# Antibody variants against Schizosaccharomyces pombe peroxisomal protein 2

The target is peroxisomal protein 2 from Schizosaccharomyces pombe: MTHNTMLQRFNGLLEPTHLYIVSVVAYSACNRPDKISGIAKEAMEHVGPSIYPKLREALVKSSPLVGFPRTINSLREMTTNIPPPFPDEFARAADADIDTGKRGKIYFEKTYGKVTQRVLRSMQSSSLDLANIALDYAYGKVLSFNEVVSPLETSLMIIAALVPQDVNPQLRGHLKGALNHGATKEQVMSARNIALEISKECGIQFKGDIETL

The starting antibody Fv, numbered sequentially along each chain: VH: EVQLVQSGAEVKKPGSSVKVSCKASGYRFSSYAISWVRQAPGQGLEWMGVIIPIGGAANYAQKFQGRVTITADESTSTAYMELSSLRSEDTAVYYCARDRYFSIDYFDYWGQGTLVTVSS VL: NFMLTQPHSVSESPGKTVTISCTRSSGSIDENYVQWYQQRPGSAPTTVIYEDNQRPSGVPDRFSGSIDSSSNSASLTISGLKTEDEADYYCQSYDTSNYEWVFGGGTKLTVL

All structures and shifts in binding described here are computed, and none is confirmed by measurement.

## VH Ser31 to Leu and VL Tyr99 to Gln

Q: The backbone of VH Ser31 hydrogen-bonds to target Arg172, and VL Tyr99 rests against target Arg121. Does predicted binding rise when they become Leu and Gln, respectively?

A: No, it falls, and the starting design remains the running best. The variant cannot be placed reliably on the target, so no contacts explain the loss, and neither change can be singled out.

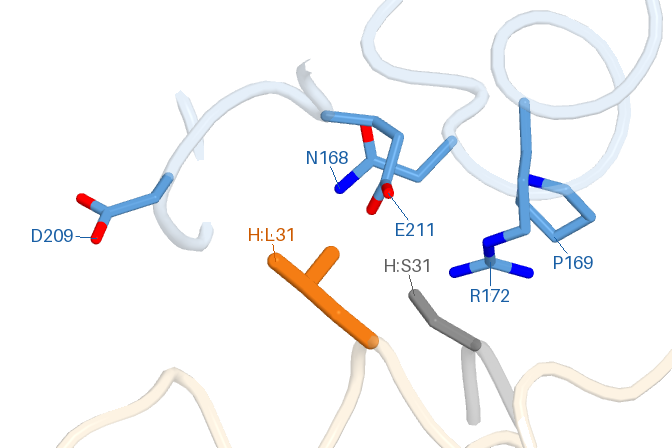
VH Ser31 to Leu, with the old side chain gray, the new one orange, and target residues including Asn168, Pro169 and Arg172 blue. Each close-up shows one of several predicted models, with close polar atoms joined by dashes; the text goes by what most predictions agree on, which may be fewer bonds.

## VH Ser31 to Asp and VL Glu31 to Asp

Q: VH Ser31 in CDR-H1 has its backbone bond to target Arg172, while VL Glu31 in CDR-L1 only grazes target Lys114. With Asp at both positions, does predicted binding drop?

A: No, it climbs sharply, and this variant becomes the running best. VH Asp31 keeps the backbone bond and adds packing and a hydrogen bond with target Asn168, whose amide suits a carboxylate partner. VL Asp31 still hardly reaches the target. The new bond is a plausible cause, although the two changes are not tested separately.

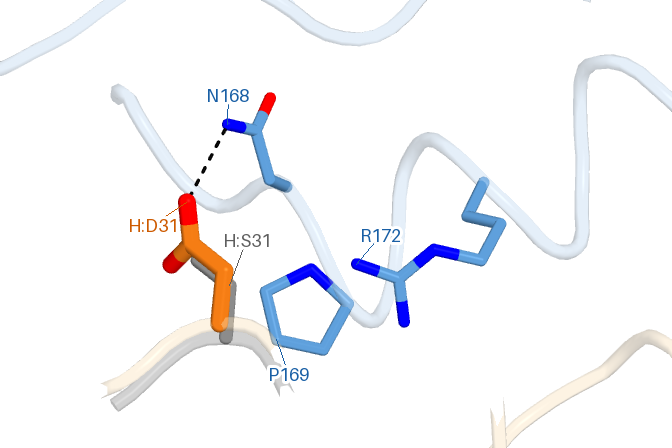
VH Ser31 to Asp, beside target Asn168, Pro169 and Arg172.

## VL Tyr33 to Glu

Q: VL Tyr33 in CDR-L1 lies against target Lys114 and Val115 and hydrogen-bonds to that lysine's backbone. Is Glu here predicted to strengthen or weaken binding?

A: It is predicted to weaken it greatly, so Tyr stays. Glu forms a salt bridge with target Lys176 but loses the hydrogen bond and the contact with target Val115. VH Asp105 also loses its salt bridge to target Arg118. An added charge pair apparently cannot replace the ring's broad packing surface.

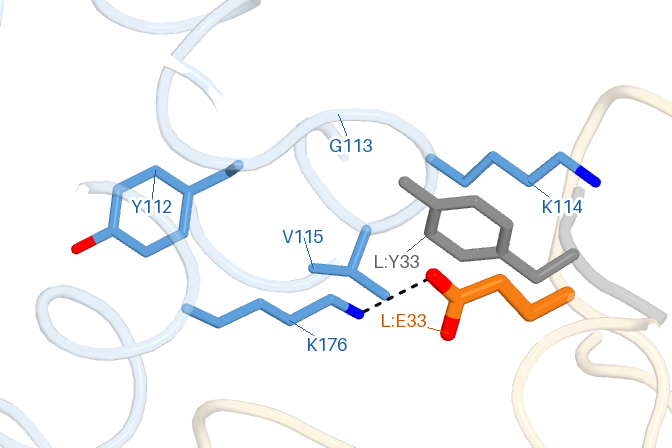
VL Tyr33 to Glu, with target Lys114, Val115 and Lys176.

## VH Ser103 to Ala

Q: VH Ser103 in CDR-H3 sits against target Gly173. Is binding expected to rise when Ala takes its place?

A: Yes, predicted binding rises, and Ala joins the running best. It packs against target Arg172, and its backbone hydrogen-bonds to target Lys176. Elsewhere, VL Asn32 gains a hydrogen bond to target Arg118. Burying a hydroxyl without a partner is costly, so removing it may let the loop settle more comfortably.

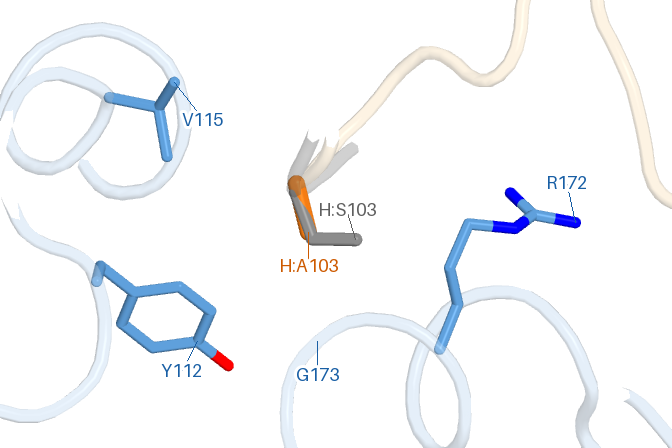
VH Ser103 to Ala, among target Tyr112, Val115, Arg172 and Gly173.

## VL Asn32 to Glu

Q: VL Asn32 in CDR-L1 now hydrogen-bonds to target Arg118. Does modelled binding drop when it becomes Glu?

A: Yes, it drops slightly, and Asn is kept. Glu makes a salt bridge to the same arginine, but two backbone bonds disappear: VH Ala103 to target Lys176, and VL Asp30 to target Lys114. Those losses may outweigh the added attraction.

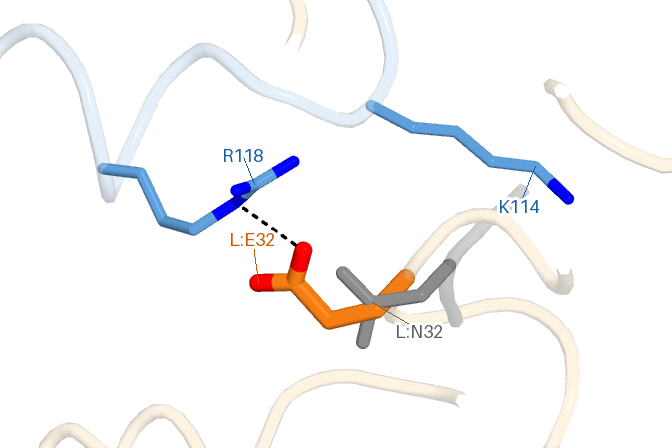
VL Asn32 to Glu, near target Lys114 and Arg118.

## VH Phe102 to Tyr and VL Asp31 to Gln

Q: VH Phe102 in CDR-H3 touches target Ser122, and VL Asp31 brushes target Lys114. Are Tyr and Gln, respectively, predicted to strengthen or weaken binding?

A: Neither; predicted binding stays about the same, and the running best stands. The Tyr reaches target Tyr112, Val119, Pro169 and Gln170, while the Gln remains peripheral. VL Asn32 loses its bond to target Arg118, which may offset the wider packing.

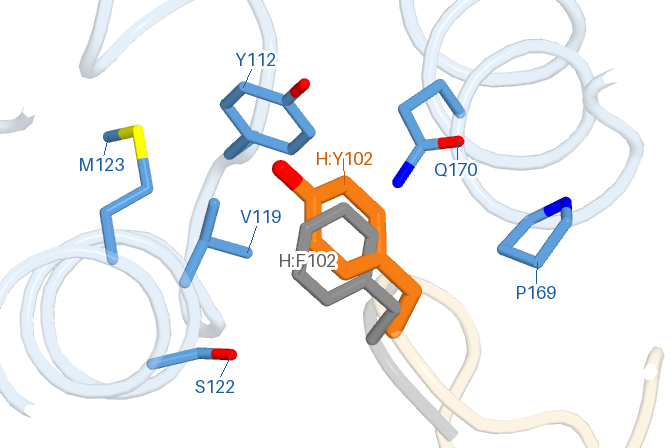
VH Phe102 to Tyr, among target Tyr112, Val119, Ser122, Pro169 and Gln170.

## VH Phe102 to Ile and VH Ala103 to Val

Q: VH Phe102 contacts target Ser122, while VH Ala103 meets target Arg172 and bonds through its backbone to target Lys176. Does computed binding rise with Ile at 102 and Val at 103?

A: No, it stays flat, and neither change is kept. Ile touches target Val119 instead of Ser122. Val preserves the alanine's contacts and adds target Gly173. The pair seems to trade one set of nonpolar contacts for another of similar worth.

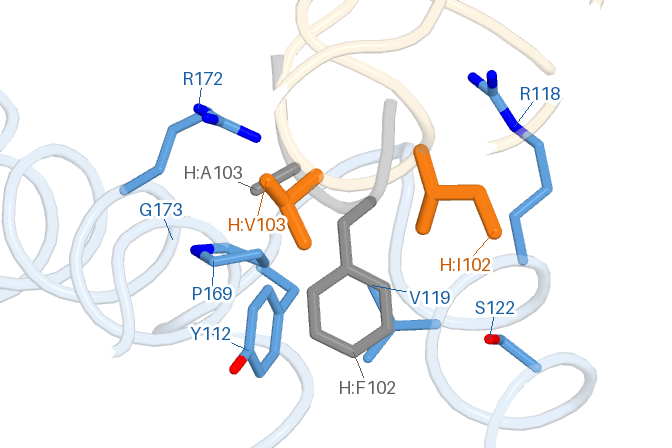
VH Phe102 to Ile and Ala103 to Val, with target Val119, Ser122, Arg172 and Gly173.

## VH Phe102 to Trp and VH Ile104 to Tyr

Q: In CDR-H3, VH Phe102 leans on target Ser122 and VH Ile104 on target Arg172. When they become Trp and Tyr, respectively, does predicted binding drop?

A: No, it climbs, and both changes enter the running best. Trp spreads across target Tyr112, Val119, Ser122, Met123, Pro169 and Gln170, and hydrogen-bonds to that tyrosine. VH Tyr104 lies against target Arg172 and Lys176, with its backbone bonded to target Arg118. VH Asp99 also gains a salt bridge to target Arg118.

The large indole probably fills this partly nonpolar pocket well, and a tyrosine ring suits the long side chains of Arg and Lys. The credit belongs to the pair, since neither is tried alone.

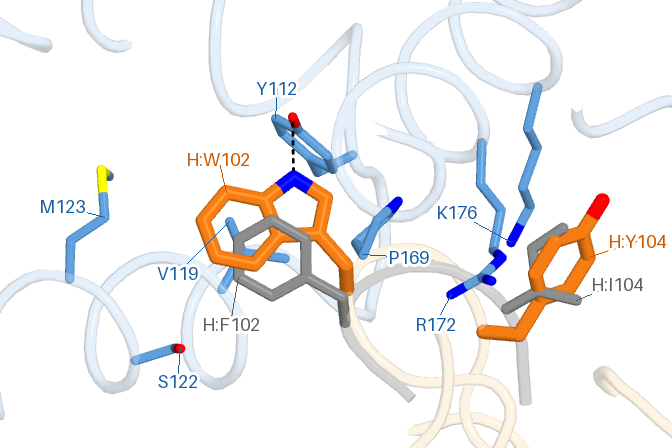
VH Phe102 to Trp and Ile104 to Tyr, with target Tyr112, Val119, Met123, Arg172 and Lys176.

## VH Arg100 to Leu

Q: VH Arg100 in CDR-H3 forms a salt bridge with target Glu211 but sits near the positive charge of target Arg172. Is Leu predicted to strengthen or weaken binding?

A: Neither; the prediction is about level, so Arg remains. Leu only skims target Arg118 and Arg172. It removes an attraction and a repulsion together, and these may roughly cancel.

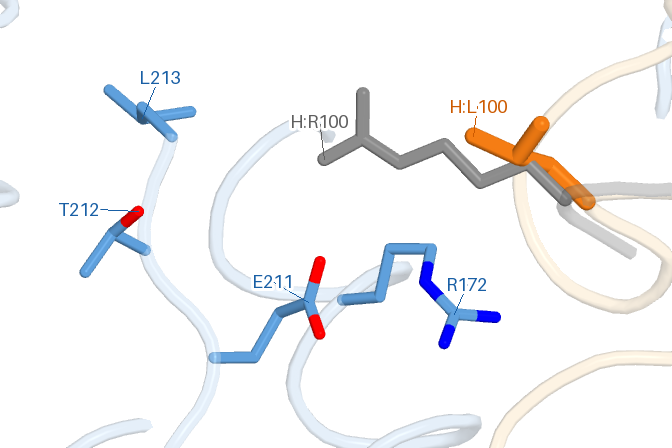
VH Arg100 to Leu, near target Arg172 and Glu211.

## VH Arg100 to Val

Q: VH Arg100 still pairs with target Glu211 beside target Arg172. Does predicted binding rise with the short, branched Val in its place?

A: No, it stays flat, and the running best is unchanged. Val packs against target Arg172, but the salt bridge goes, as does the hydrogen bond from VH Tyr32 to target Glu211. Again, gains and losses appear to balance.

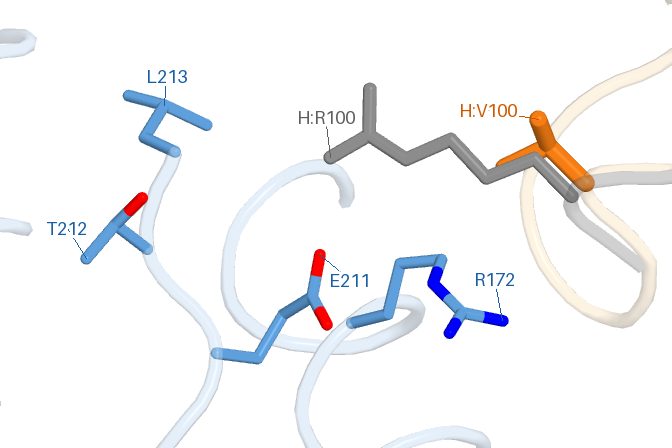
VH Arg100 to Val, near target Arg172 and Glu211.

## VL Tyr33 to Glu alongside the altered CDR-H3

Q: VL Tyr33 still covers target Lys114 and Val115, but the running best now carries VH Ala103, Trp102 and Tyr104. In this setting, does Glu make modelled binding drop?

A: Yes, it drops, and Tyr is retained. Glu touches only target Lys114. Elsewhere, VH Trp102 loses its packing against target Tyr112, and VH Asp99 its salt bridge to target Arg118. Two losses in different settings suggest that the ring both covers target Val115 and helps keep CDR-H3 in position.

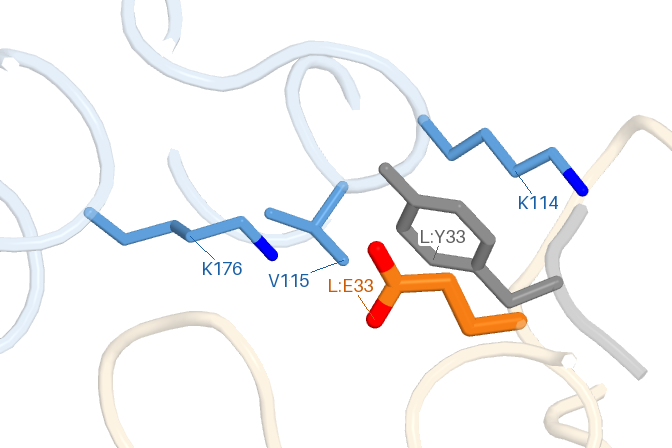
VL Tyr33 to Glu, beside target Lys114, Val115 and Lys176.

## VH Arg100 to Phe

Q: VH Arg100 is drawn to target Glu211 and close to the like charge of target Arg172. Is Phe predicted to strengthen or weaken binding?

A: It is predicted to strengthen it slightly, and Phe enters the running best. It lies against target Arg172 and hydrogen-bonds to it through the backbone, although both VH position 100 and VH Tyr32 lose their bonds to target Glu211. Leu and Val also remove the repulsion but lack this backbone bond, which may account for the small edge.

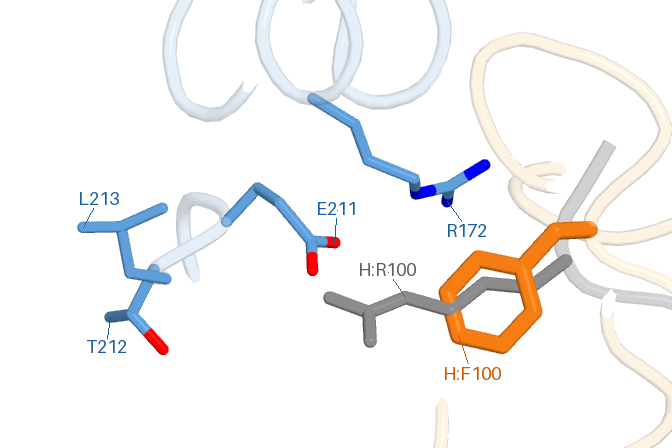
VH Arg100 to Phe, near target Arg172 and Glu211.

## VL Tyr99 to Trp

Q: VL Tyr99 in CDR-L3 rests on target Arg121. Does computed binding rise when it becomes Trp?

A: No, it stays flat, so Tyr is kept. Trp retains that contact and adds target Gln117, while VH Trp102 loses touch with target Met123. The smaller ring seems sufficient here.

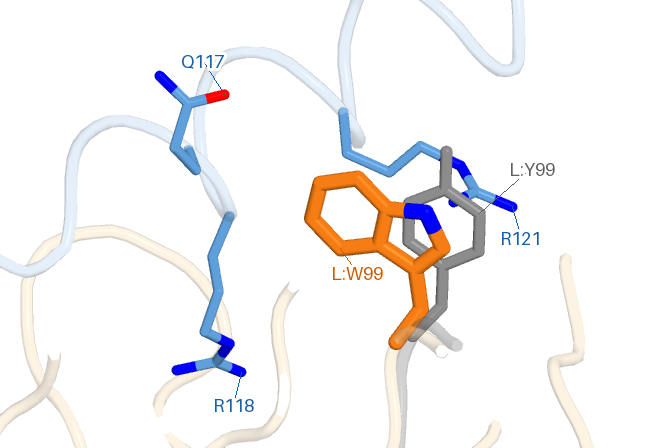
VL Tyr99 to Trp, with target Gln117, Arg118 and Arg121.

## VH Phe100 to Gln

Q: VH Phe100 meets target Arg172 through packing and a backbone hydrogen bond. Does predicted binding drop with Gln there?

A: No, it holds steady, and the running best keeps Phe. Gln loses the packing but preserves the backbone bond, and VH Tyr32 regains its bond to target Glu211. An aromatic ring therefore appears dispensable at this position.

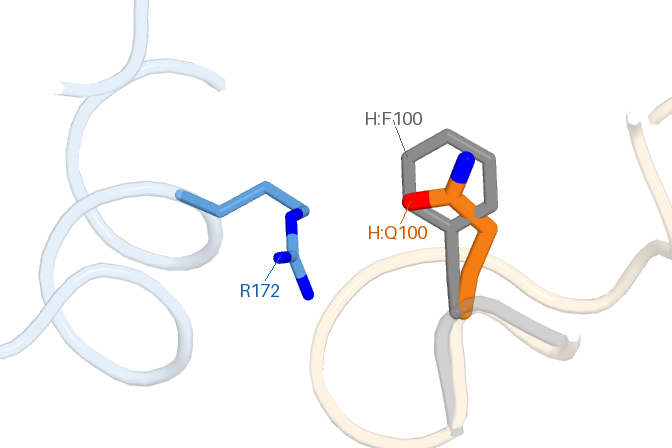
VH Phe100 to Gln, beside target Arg172.

## The overall best design and what the predictions favor

The overall best carries VH Ser31 to Asp, Arg100 to Phe, Phe102 to Trp, Ser103 to Ala and Ile104 to Tyr, plus VL Glu31 to Asp. It is predicted to bind far better than the starting design.

Its sequence is: VH: EVQLVQSGAEVKKPGSSVKVSCKASGYRFSDYAISWVRQAPGQGLEWMGVIIPIGGAANYAQKFQGRVTITADESTSTAYMELSSLRSEDTAVYYCARDFYWAYDYFDYWGQGTLVTVSS VL: NFMLTQPHSVSESPGKTVTISCTRSSGSIDDNYVQWYQQRPGSAPTTVIYEDNQRPSGVPDRFSGSIDSSSNSASLTISGLKTEDEADYYCQSYDTSNYEWVFGGGTKLTVL

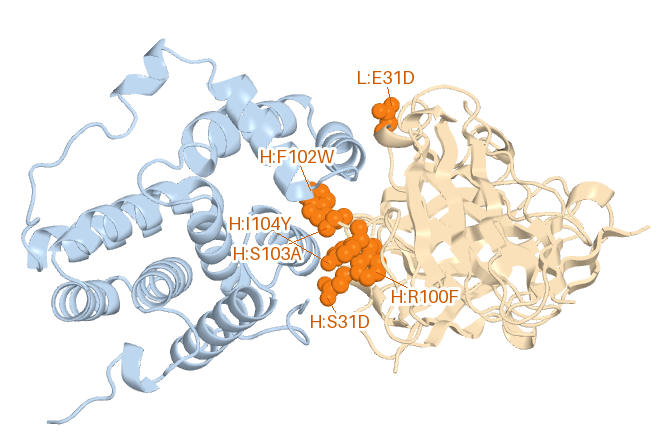
The whole final complex, with the target pale blue, the binder pale orange, and side chains that differ from the start as orange spheres.

The predictions favor an aromatic CDR-H3 supported by acidic residues. VH Trp102 occupies the pocket around target Tyr112, Val119 and Pro169, and is favored together with VH Tyr104 against target Arg172 and Lys176. Between them, VH position 103 does better with nonpolar Ala than with Ser. VH position 100 is tolerant, with Phe only slightly ahead of Arg.

Around this core, carboxylates meet a largely basic surface. VH Asp99 and Asp105 pair with target Arg118, VL Glu51 with target Lys176, and VL Asp52 with target Lys114, while VH Arg28 pairs with target Asp166. These positions are never varied, so their importance is inferred from contacts alone. Asp at VH position 31 offers target Asn168 a hydrogen bond and, together with VL Asp31, gives the largest predicted gain.

The predictions also favor keeping VL Tyr33 over target Lys114 and Val115, and accept either Tyr or Trp at VL position 99. They argue against adding acid merely because the target is basic: Glu at VL position 32 or 33 can form a salt bridge and still lower predicted binding as existing packing and hydrogen bonds are lost.